# Editing an antibody Fv against a Carnobacterium DUF2969 domain-containing protein

Target sequence: MSKGNKKIQVEVKETPNNREGFVELELYVNDEKIGQLQQEEGQTVTVKTNSGTESKVRTVDEGINKLIMDYNLYQM

Starting Fv, numbered sequentially along each chain: VH: QVQLVQSGAEVKKPGASVKVSCKAFGYTFTSNYIHWVRQAPGQGLEWVGWISTGKGKTNYAQKFQGRVTMTRDTSISTAYMELSRLRSDDTAVYYCARSLQNLDWLDIWGQGTMVTVSS VL: DIQMTQSPSSVSASVGDRVTIACRASESVEFSLNWYQQRPGKAPQLLIYAAMLLKSGVPSRFSGSGSGTDFTLTINSLQPEDFATYYCQQYRSSPLTFGGGTKLEIK

The predicted pose of the binder on its target:
Amino acid sequence: MSKGNKKIQVEVKETPNNREGFVELELYVNDEKIGQLQQEEGQTVTVKTNSGTESKVRTVDEGINKLIMDYNLYQM
Amino acid sequence: QVQLVQSGAEVKKPGASVKVSCKAFGYTFTSNYIHWVRQAPGQGLEWVGWISTGKGKTNYAQKFQGRVTMTRDTSISTAYMELSRLRSDDTAVYYCARSLQNLDWLDIWGQGTMVTVSS
Amino acid sequence: DIQMTQSPSSVSASVGDRVTIACRASESVEFSLNWYQQRPGKAPQLLIYAAMLLKSGVPSRFSGSGSGTDFTLTINSLQPEDFATYYCQQYRSSPLTFGGGTKLEIK
Repeated sequence: MSKGNKKIQVEVKETPNNREGFVELELYVNDEKIGQLQQEEGQTVTVKTNSGTESKVRTVDEGINKLIMDYNLYQM
Repeated sequence: QVQLVQSGAEVKKPGASVKVSCKAFGYTFTSNYIHWVRQAPGQGLEWVGWISTGKGKTNYAQKFQGRVTMTRDTSISTAYMELSRLRSDDTAVYYCARSLQNLDWLDIWGQGTMVTVSS
Repeated sequence: DIQMTQSPSSVSASVGDRVTIACRASESVEFSLNWYQQRPGKAPQLLIYAAMLLKSGVPSRFSGSGSGTDFTLTINSLQPEDFATYYCQQYRSSPLTFGGGTKLEIK
């Protein structure tokens, strides 16, 4: 998932808002936050970029991959 | 430091039950699930089930349904797995592992508890 | 149940080698695949989640790729500490299932 030969360091961090039935994660690439994900149990995953772009995906994995793919496109 | 510490090894006879504990340190116990995974000697990994430590909801592999009970005590940040009607092929190391809820990324594992079932 | 098949079951390699390990699911698991390393006598450790994301602290010589049914773990420039058994695990559906393992041994 890197652009050219450049290495991308990805980290997923929990936020203090996590509780049973609610997941909130922040995604960092090279120490820069590039977005967040939220999910209420039994619901779709809301994916937000820092610019406020919002979308829905079925799973957290899909949301993470969407954020990474979007980040790679902007780096082109 | 985030870690999971399990109870000691157990030797049981066929037909008995065993209860393994898994105590959590260094994180908010009720915001994660605890999974149980076993490994028979020289074999691979087999998922037993999970418990949601906040709500106490459980999900067991069908193979263990009716023989396994998972519980937790949030006041001491401890999860339990009880397996009944033991038979020799239940001999295994039993691991607990946490995940951020239903994400199923088992990122921290206990050291394992050997359960030996023999006549 | 989704069956996970790993190949090879074992591989001998030398320090500095590049090794690939394959994992195949009996039906699509999309990106819902983890890789674990288990050193002898130790608990498994998560290396890679969501098919390709390295857990914090995992050396960059490890990489994961694939989606759907076919996945690969690659270790570039093997180090002595990399000789272990590696397991893939799907989490697309219950029950969670693991591959049979690939034992990586020193040549």

All structures and binding outcomes were predicted by computation, not measured in experiments.

## Step 1: heavy-chain threonine 28 to asparagine and lysine 57 to arginine; light-chain phenylalanine 31 to isoleucine

Heavy-chain Thr28 had no steady contact, Lys57 in CDR-H2 grazed target Glu41, and light-chain Phe31 lay against target Asn65. Through these edits, predicted affinity rose, giving a new working design.

Arg57 formed salt bridges with target Glu20 and Glu41, Ile31 covered target Asp61 and Asn65, and Asn28 stayed free. Arginine's broad charged group probably suited the paired carboxylates, although its contribution was not isolated.

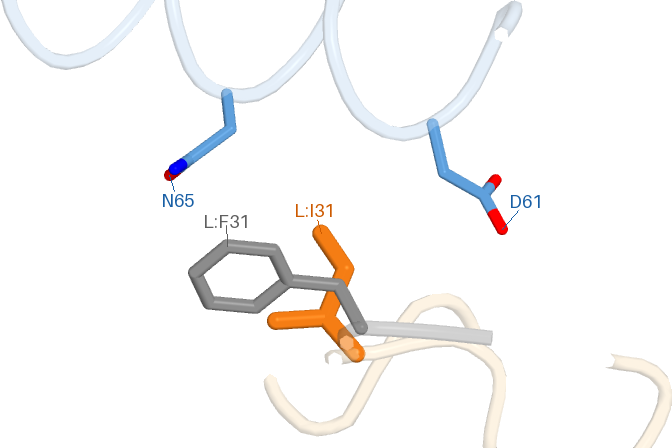
Light-chain phenylalanine 31 to isoleucine near target Asp61 and Asn65, with the old side chain gray, the new orange and target residues blue. Dashes in these pictures mark polar contacts in a single prediction; the text goes by what most predictions agree on, which may be fewer bonds.

## Step 2: heavy-chain tyrosine 33 to leucine, arginine 57 to leucine and asparagine 102 to glutamine

Only Arg57 steadily engaged the target, through its two salt bridges. With these edits present, the modelled hold loosened greatly, and they were dropped.

No reliable complex emerged. Leucine cannot form salt bridges, which was one plausible cause.

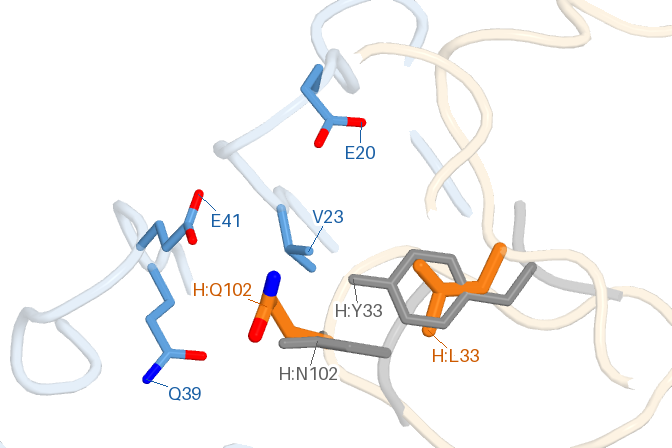
Heavy-chain asparagine 102 to glutamine and tyrosine 33 to leucine, with target Glu20, Val23, Gln39 and Glu41.

## Step 3: heavy-chain tyrosine 33 to asparagine, asparagine 102 to aspartate and leucine 103 to isoleucine; light-chain isoleucine 31 to valine

Heavy-chain Leu103 rested on target Val60, and light-chain Ile31 on target Asp61 and Asn65. The net result was much poorer predicted binding, so the working design stood.

The binding geometry was again uncertain. Both this step and the last replaced heavy-chain Tyr33 and Asn102, which may have supported loop shape without steady target contacts.

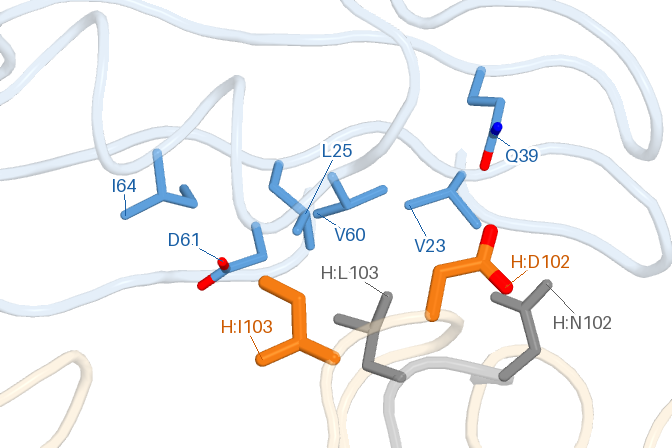
Heavy-chain leucine 103 to isoleucine and asparagine 102 to aspartate, with target Val23, Gln39 and Val60.

## Step 4: heavy-chain threonine 30 to valine and glycine 54 to leucine; light-chain leucine 54 to glutamine and tyrosine 91 to histidine

Gly54's backbone hydrogen-bonded to target Glu20, which Thr30 skimmed. Light-chain Leu54 grazed target Val10, while Tyr91 hydrogen-bonded to and pressed against target Asp61. These edits lowered computed affinity and were discarded.

Heavy-chain Leu54 touched Glu20 without the backbone bond, and light-chain His91 kept its bond but lost the packing. Either loss might have outweighed new contacts elsewhere with Asp61.

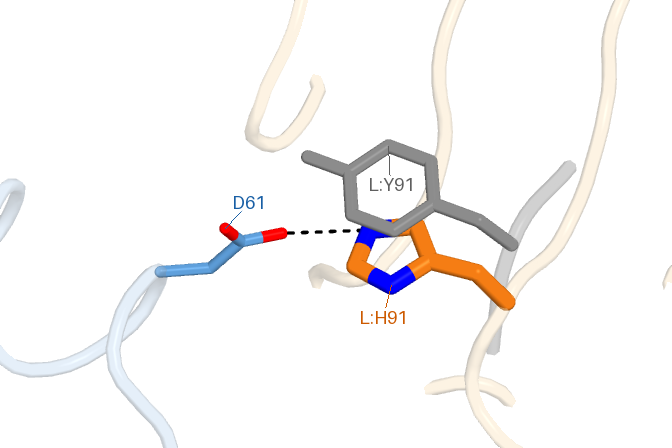
Light-chain tyrosine 91 to histidine, with target Asp61.

## Step 5: heavy-chain lysine 55 to arginine, glutamine 101 to tryptophan and asparagine 102 to proline; light-chain methionine 52 to serine

Lys55 engaged target Glu20 and Glu41. Gln101 hydrogen-bonded to the target backbone at Arg19 and Phe22 and touched Val23, while light-chain Met52 brushed target Asn65 and Ile68. With this set in place, the predicted hold weakened sharply, and nothing was retained.

No dependable structure explained why, though proline may have constrained the CDR-H3 backbone unfavorably.

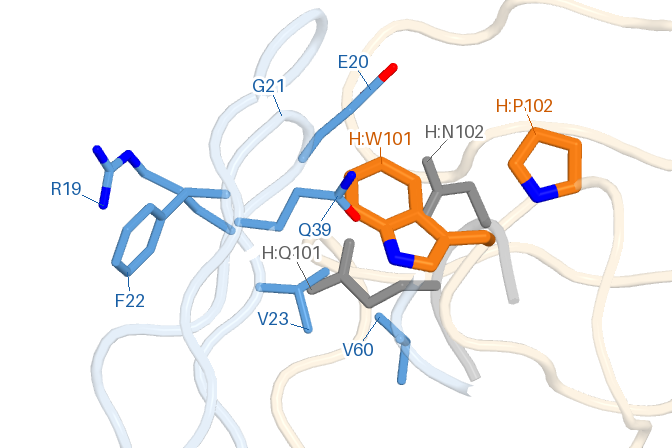
Heavy-chain glutamine 101 to tryptophan and asparagine 102 to proline, with target Arg19 through Val23.

## Step 6: heavy-chain serine 31 to alanine and glutamine 101 to tryptophan

Ser31 grazed target Glu14, and Gln101 held the target loop's backbone. The outcome was improved predicted binding, and both edits joined the working design.

Ala31 met target Arg19, while Trp101 spread across target Glu20 through Val23 and Glu41. Heavy-chain Arg98 also gained a salt bridge to target Glu14. The broad indole probably repaid the lost hydrogen bonds, and tryptophan alone was unlikely to explain step 5.

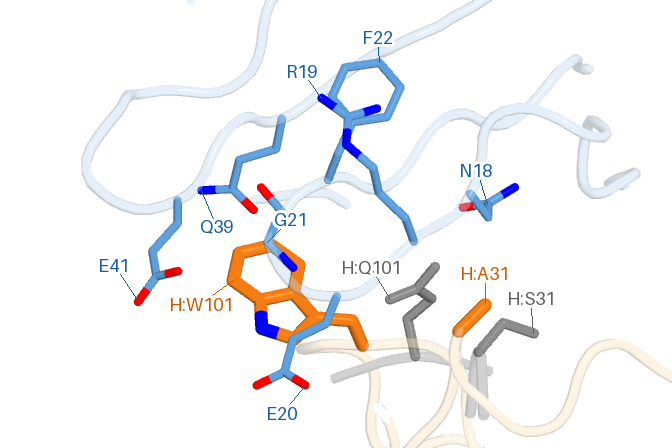
Heavy-chain glutamine 101 to tryptophan and serine 31 to alanine, with target Asn18 through Phe22 and Glu41.

## Step 7: heavy-chain lysine 55 to arginine and aspartate 107 to lysine

Lys55 contacted target Glu20 but formed a salt bridge only with Glu41. Asp107 sat near the similarly charged target Glu14. Through this pair, modelled affinity rose, and both edits were kept.

Arg55 bridged both Glu20 and Glu41, and Lys107 paired with Glu14. Better charge matching was the likely reason, though neither edit was tested alone.

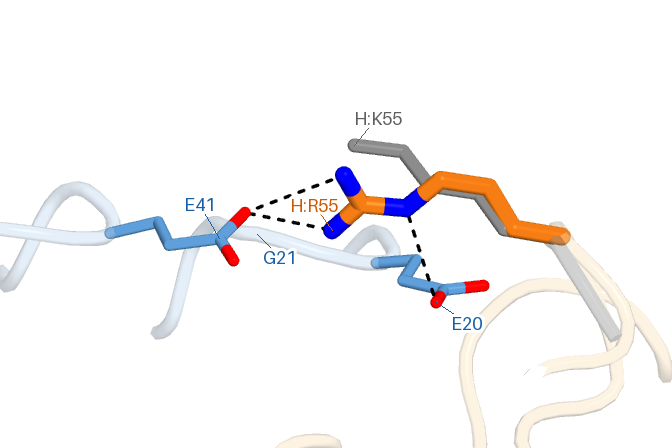
Heavy-chain lysine 55 to arginine, with target Glu20, Gly21 and Glu41.

## Step 8: heavy-chain serine 52 to threonine and aspartate 104 to phenylalanine

Ser52 hydrogen-bonded to target Glu20, and Asp104 had no stable partner. With both replaced, the predicted hold stayed about level, and the working design was unchanged.

Thr52 preserved the bond and added packing, while Phe104 remained free. Loss of the bridge from heavy-chain Lys107 to target Glu14 may have offset the added contacts.

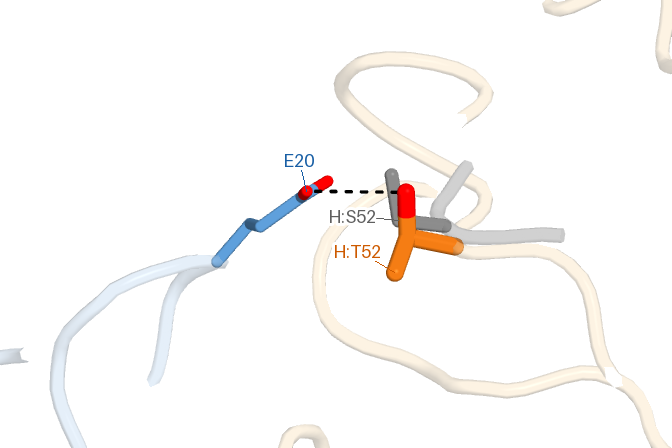
Heavy-chain serine 52 to threonine, with target Glu20.

## Step 9: heavy-chain alanine 31 to serine, threonine 53 to isoleucine and tryptophan 105 to arginine

Ala31 touched target Arg19, Thr53 skimmed target Glu20, and Trp105 covered target Val12, Leu25 and Ile64. The result was far poorer computed binding, and the set was rejected.

Ser31 and Ile53 behaved like their predecessors, but Arg105 merely grazed Val12, and heavy-chain Trp101 lost much of its packing. Placing a charge on a hydrophobic patch was the likeliest cause.

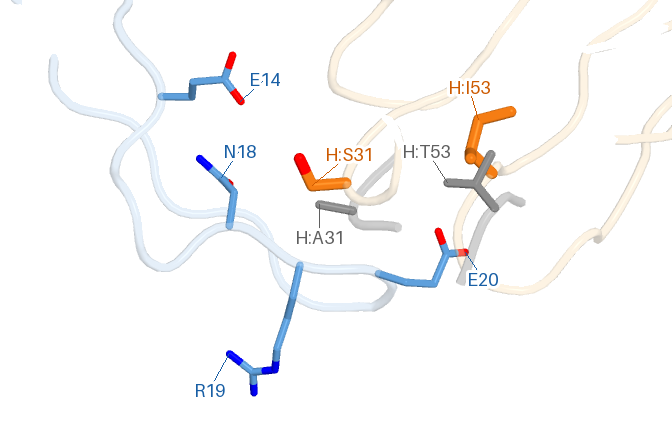
Heavy-chain alanine 31 to serine and threonine 53 to isoleucine, with target Glu14, Asn18, Arg19 and Glu20.

## Step 10: heavy-chain serine 52 to threonine; light-chain methionine 52 to serine and leucine 53 to isoleucine

Heavy-chain Ser52 bonded to target Glu20. In CDR-L2, Met52 touched target Met1, and Leu53 met target Val10 and Ile64. Predicted affinity held roughly steady through these edits, which were not adopted.

Heavy-chain Thr52 again added packing. Light-chain Ile53 kept both hydrophobic partners, and Ser52 released Met1, suggesting that this contact mattered little.

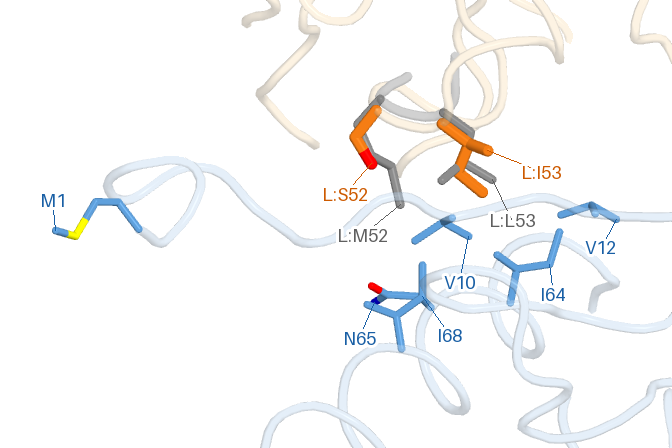
Light-chain leucine 53 to isoleucine and methionine 52 to serine, with target Met1, Val10 and Ile64.

## Step 11: heavy-chain asparagine 28 to tyrosine and tryptophan 101 to histidine; light-chain tyrosine 49 to leucine

Asn28 brushed target Asn18, and Trp101 covered target Glu20 through Phe22 and Glu41. Light-chain framework Tyr49 lay on target Val12 and hydrogen-bonded to its backbone. Given these edits, the modelled hold loosened greatly, and they were abandoned.

His101 only skimmed target Val23, while Tyr28 and Leu49 made no lasting contact. Shrinking two large aromatic residues probably removed too much contact surface.

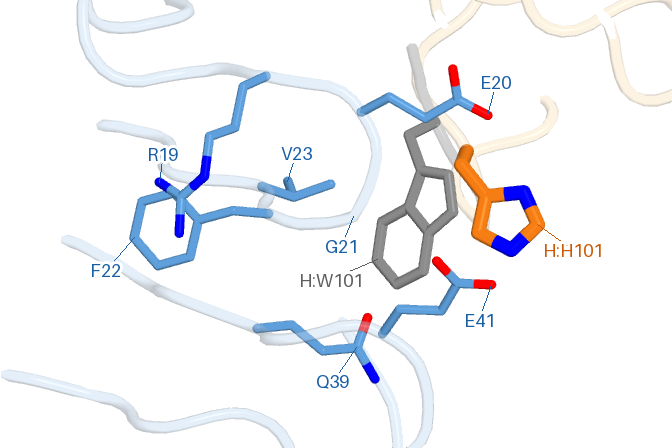
Heavy-chain tryptophan 101 to histidine, with target Arg19 through Val23 and Glu41.

## Step 12: heavy-chain glycine 54 to lysine; light-chain tyrosine 49 to histidine and tyrosine 91 to asparagine

These residues hydrogen-bonded to target Glu20, Val12 and Asp61, respectively. Overall, predicted binding was much poorer, and the working design stood.

Lys54 and His49 retained only glancing contacts, and Asn91 bonded to Asp61 without packing. As in step 4, glycine's backbone freedom and tyrosine's ring appeared valuable, although their effects could not be separated.

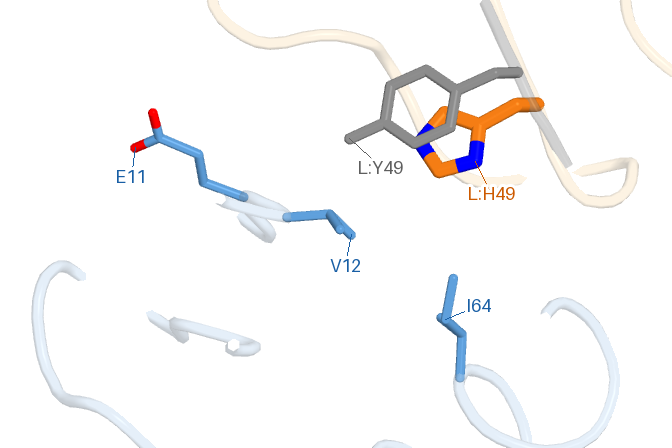
Light-chain tyrosine 49 to histidine, with target Glu11, Val12 and Ile64.

## Step 13: heavy-chain arginine 98 to tyrosine; light-chain tyrosine 91 to tryptophan

Arg98 formed a salt bridge with target Glu14, and Tyr91 held target Asp61. Through these edits, computed affinity fell, so neither was kept.

Tyr98 offered Glu14 only a hydrogen bond, while Trp91 rested against Asp61 without one. Both carboxylates probably lost better-suited polar partners.

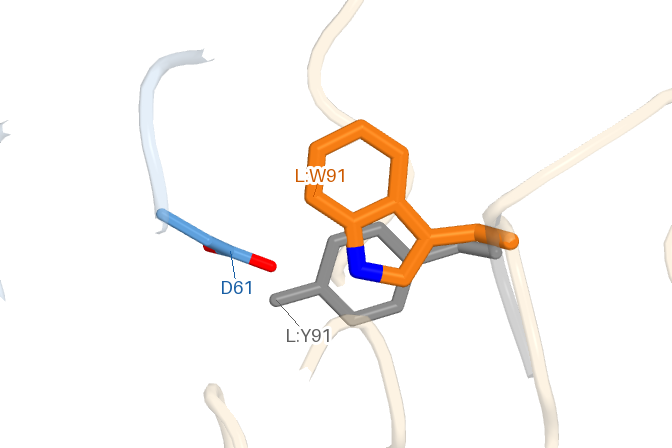
Light-chain tyrosine 91 to tryptophan, with target Asp61.

## Step 14: heavy-chain alanine 31 to glycine and serine 52 to threonine; light-chain arginine 92 to tyrosine

Ala31 touched target Arg19, Ser52 bonded to target Glu20, and light-chain Arg92 sat near target Arg58. With these edits present, the expected hold scarcely changed, and they were set aside.

Tyr92 removed a like-charge pairing and Thr52 added packing, but Gly31's fainter contact with Arg19 may have cancelled any benefit.

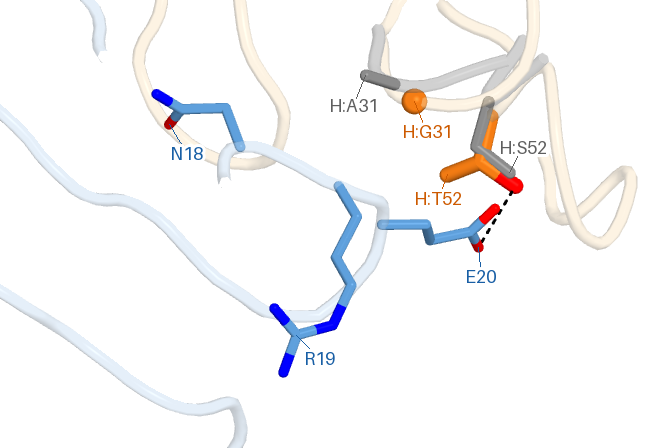
Heavy-chain alanine 31 to glycine and serine 52 to threonine, with target Asn18, Arg19 and Glu20.

## Step 15: heavy-chain arginine 57 to tryptophan; light-chain serine 32 to arginine, tyrosine 49 to asparagine and alanine 50 to valine

Arg57 paired with target Glu41, and Tyr49 held target Val12. Ser32 hydrogen-bonded to target Asp61, which Ala50 grazed. On balance, predicted binding was poorer, and the edits were dropped.

Arg32 formed a salt bridge with Asp61 but approached target Arg58, and Val50 pressed against Asp61. Trp57 lost the Glu41 bridge and Asn49 disengaged, probably outweighing those gains.

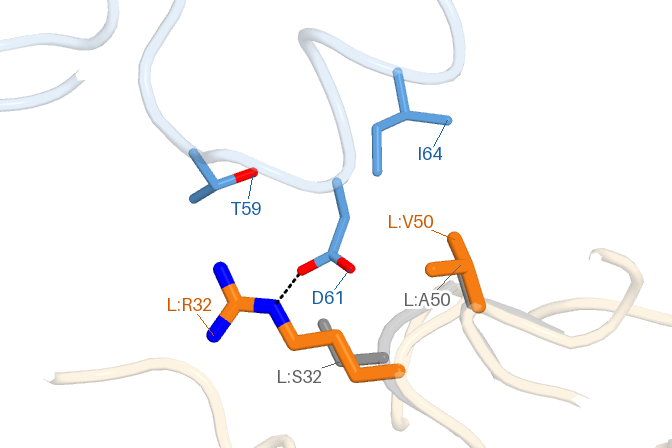
Light-chain serine 32 to arginine and alanine 50 to valine, with target Thr59, Asp61 and Ile64.

## Step 16: light-chain leucine 53 to isoleucine and lysine 55 to glutamine

Leu53 met target Val10 and Ile64, while Lys55 had no steady partner. The edits left modelled affinity about the same and were not carried forward.

Ile53 added target Val12, Gln55 stayed free, and heavy-chain Lys107 lost its salt bridge. Either aliphatic isomer seemed acceptable at position 53.

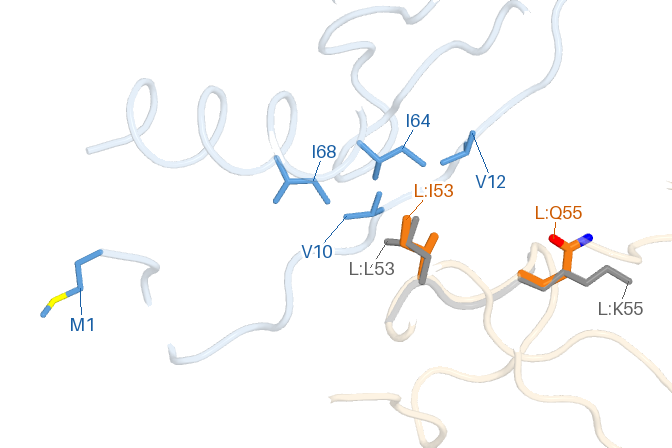
Light-chain leucine 53 to isoleucine and lysine 55 to glutamine, with target Val10, Val12 and Ile64.

## Step 17: heavy-chain threonine 30 to aspartate, serine 52 to threonine, leucine 103 to valine and aspartate 104 to phenylalanine

Thr30 grazed target Glu20, Ser52 bonded to it, Leu103 rested on target Val60, and Asp104 was free. With all four edits present, the predicted hold tightened, and they entered the working design.

Val103 touched target Val23 and Val60, and Thr52 added packing on Glu20. Heavy-chain Trp105 gained a hydrogen bond to target Asp61, although Lys107 lost its bridge. Thr52 and Phe104 had been neutral together in step 8, pointing to Val103 or Asp30, perhaps in combination with them. Since Asp30 still only grazed Glu20, a better fit of the smaller valine seemed likelier.

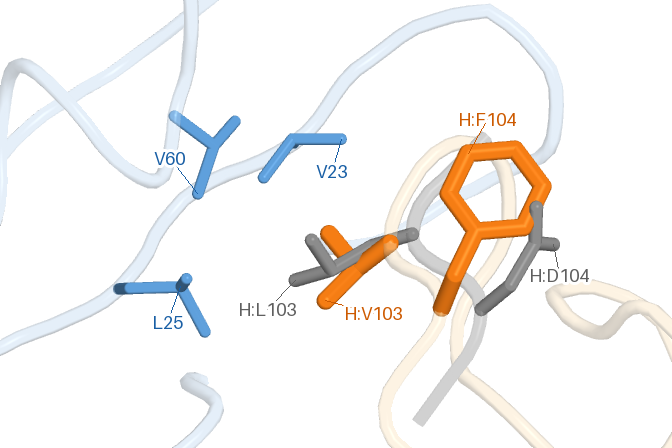
Heavy-chain leucine 103 to valine and aspartate 104 to phenylalanine, with target Val23, Leu25 and Val60.

## The combined edits

Step 17 gave the best design, predicted to bind far better than the start, with a confidently modelled interface. It combined the edits of steps 1, 6, 7 and 17.

Final Fv: VH: QVQLVQSGAEVKKPGASVKVSCKAFGYNFDANYIHWVRQAPGQGLEWVGWITTGRGRTNYAQKFQGRVTMTRDTSISTAYMELSRLRSDDTAVYYCARSLWNVFWLKIWGQGTMVTVSS VL: DIQMTQSPSSVSASVGDRVTIACRASESVEISLNWYQQRPGKAPQLLIYAAMLLKSGVPSRFSGSGSGTDFTLTINSLQPEDFATYYCQQYRSSPLTFGGGTKLEIK

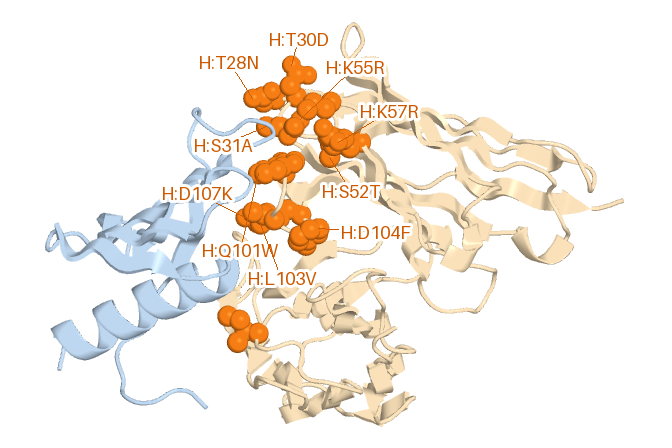
The final complex, with the target pale blue, the binder pale orange and side chains that differ from the start as orange spheres.

The predictions favored positive charge and hydrogen-bond donors facing the target's acidic residues: heavy-chain Arg55 for Glu20 and Glu41, Arg98 for Glu14, and a small hydroxyl side chain at 52 plus the Gly54 backbone for Glu20. Target Asp61 was best served by light-chain Ser32 and Tyr91, with Ile31 alongside.

They also favored large aromatics: heavy-chain Trp101 over target Glu20 through Val23, heavy-chain Trp105 on target Val12, Leu25, Val60 and Ile64, and light-chain Tyr49 against target Val12. Aliphatic residues at heavy-chain 103 and light-chain 53 completed the packing.

Because edits came in groups, individual warnings remained inferences. The predictions argued against shrinking these aromatics, placing charge on the hydrophobic patch, removing the charge of heavy-chain Arg57 or Arg98, enlarging heavy-chain Gly54, or disturbing heavy-chain Tyr33 and Asn102.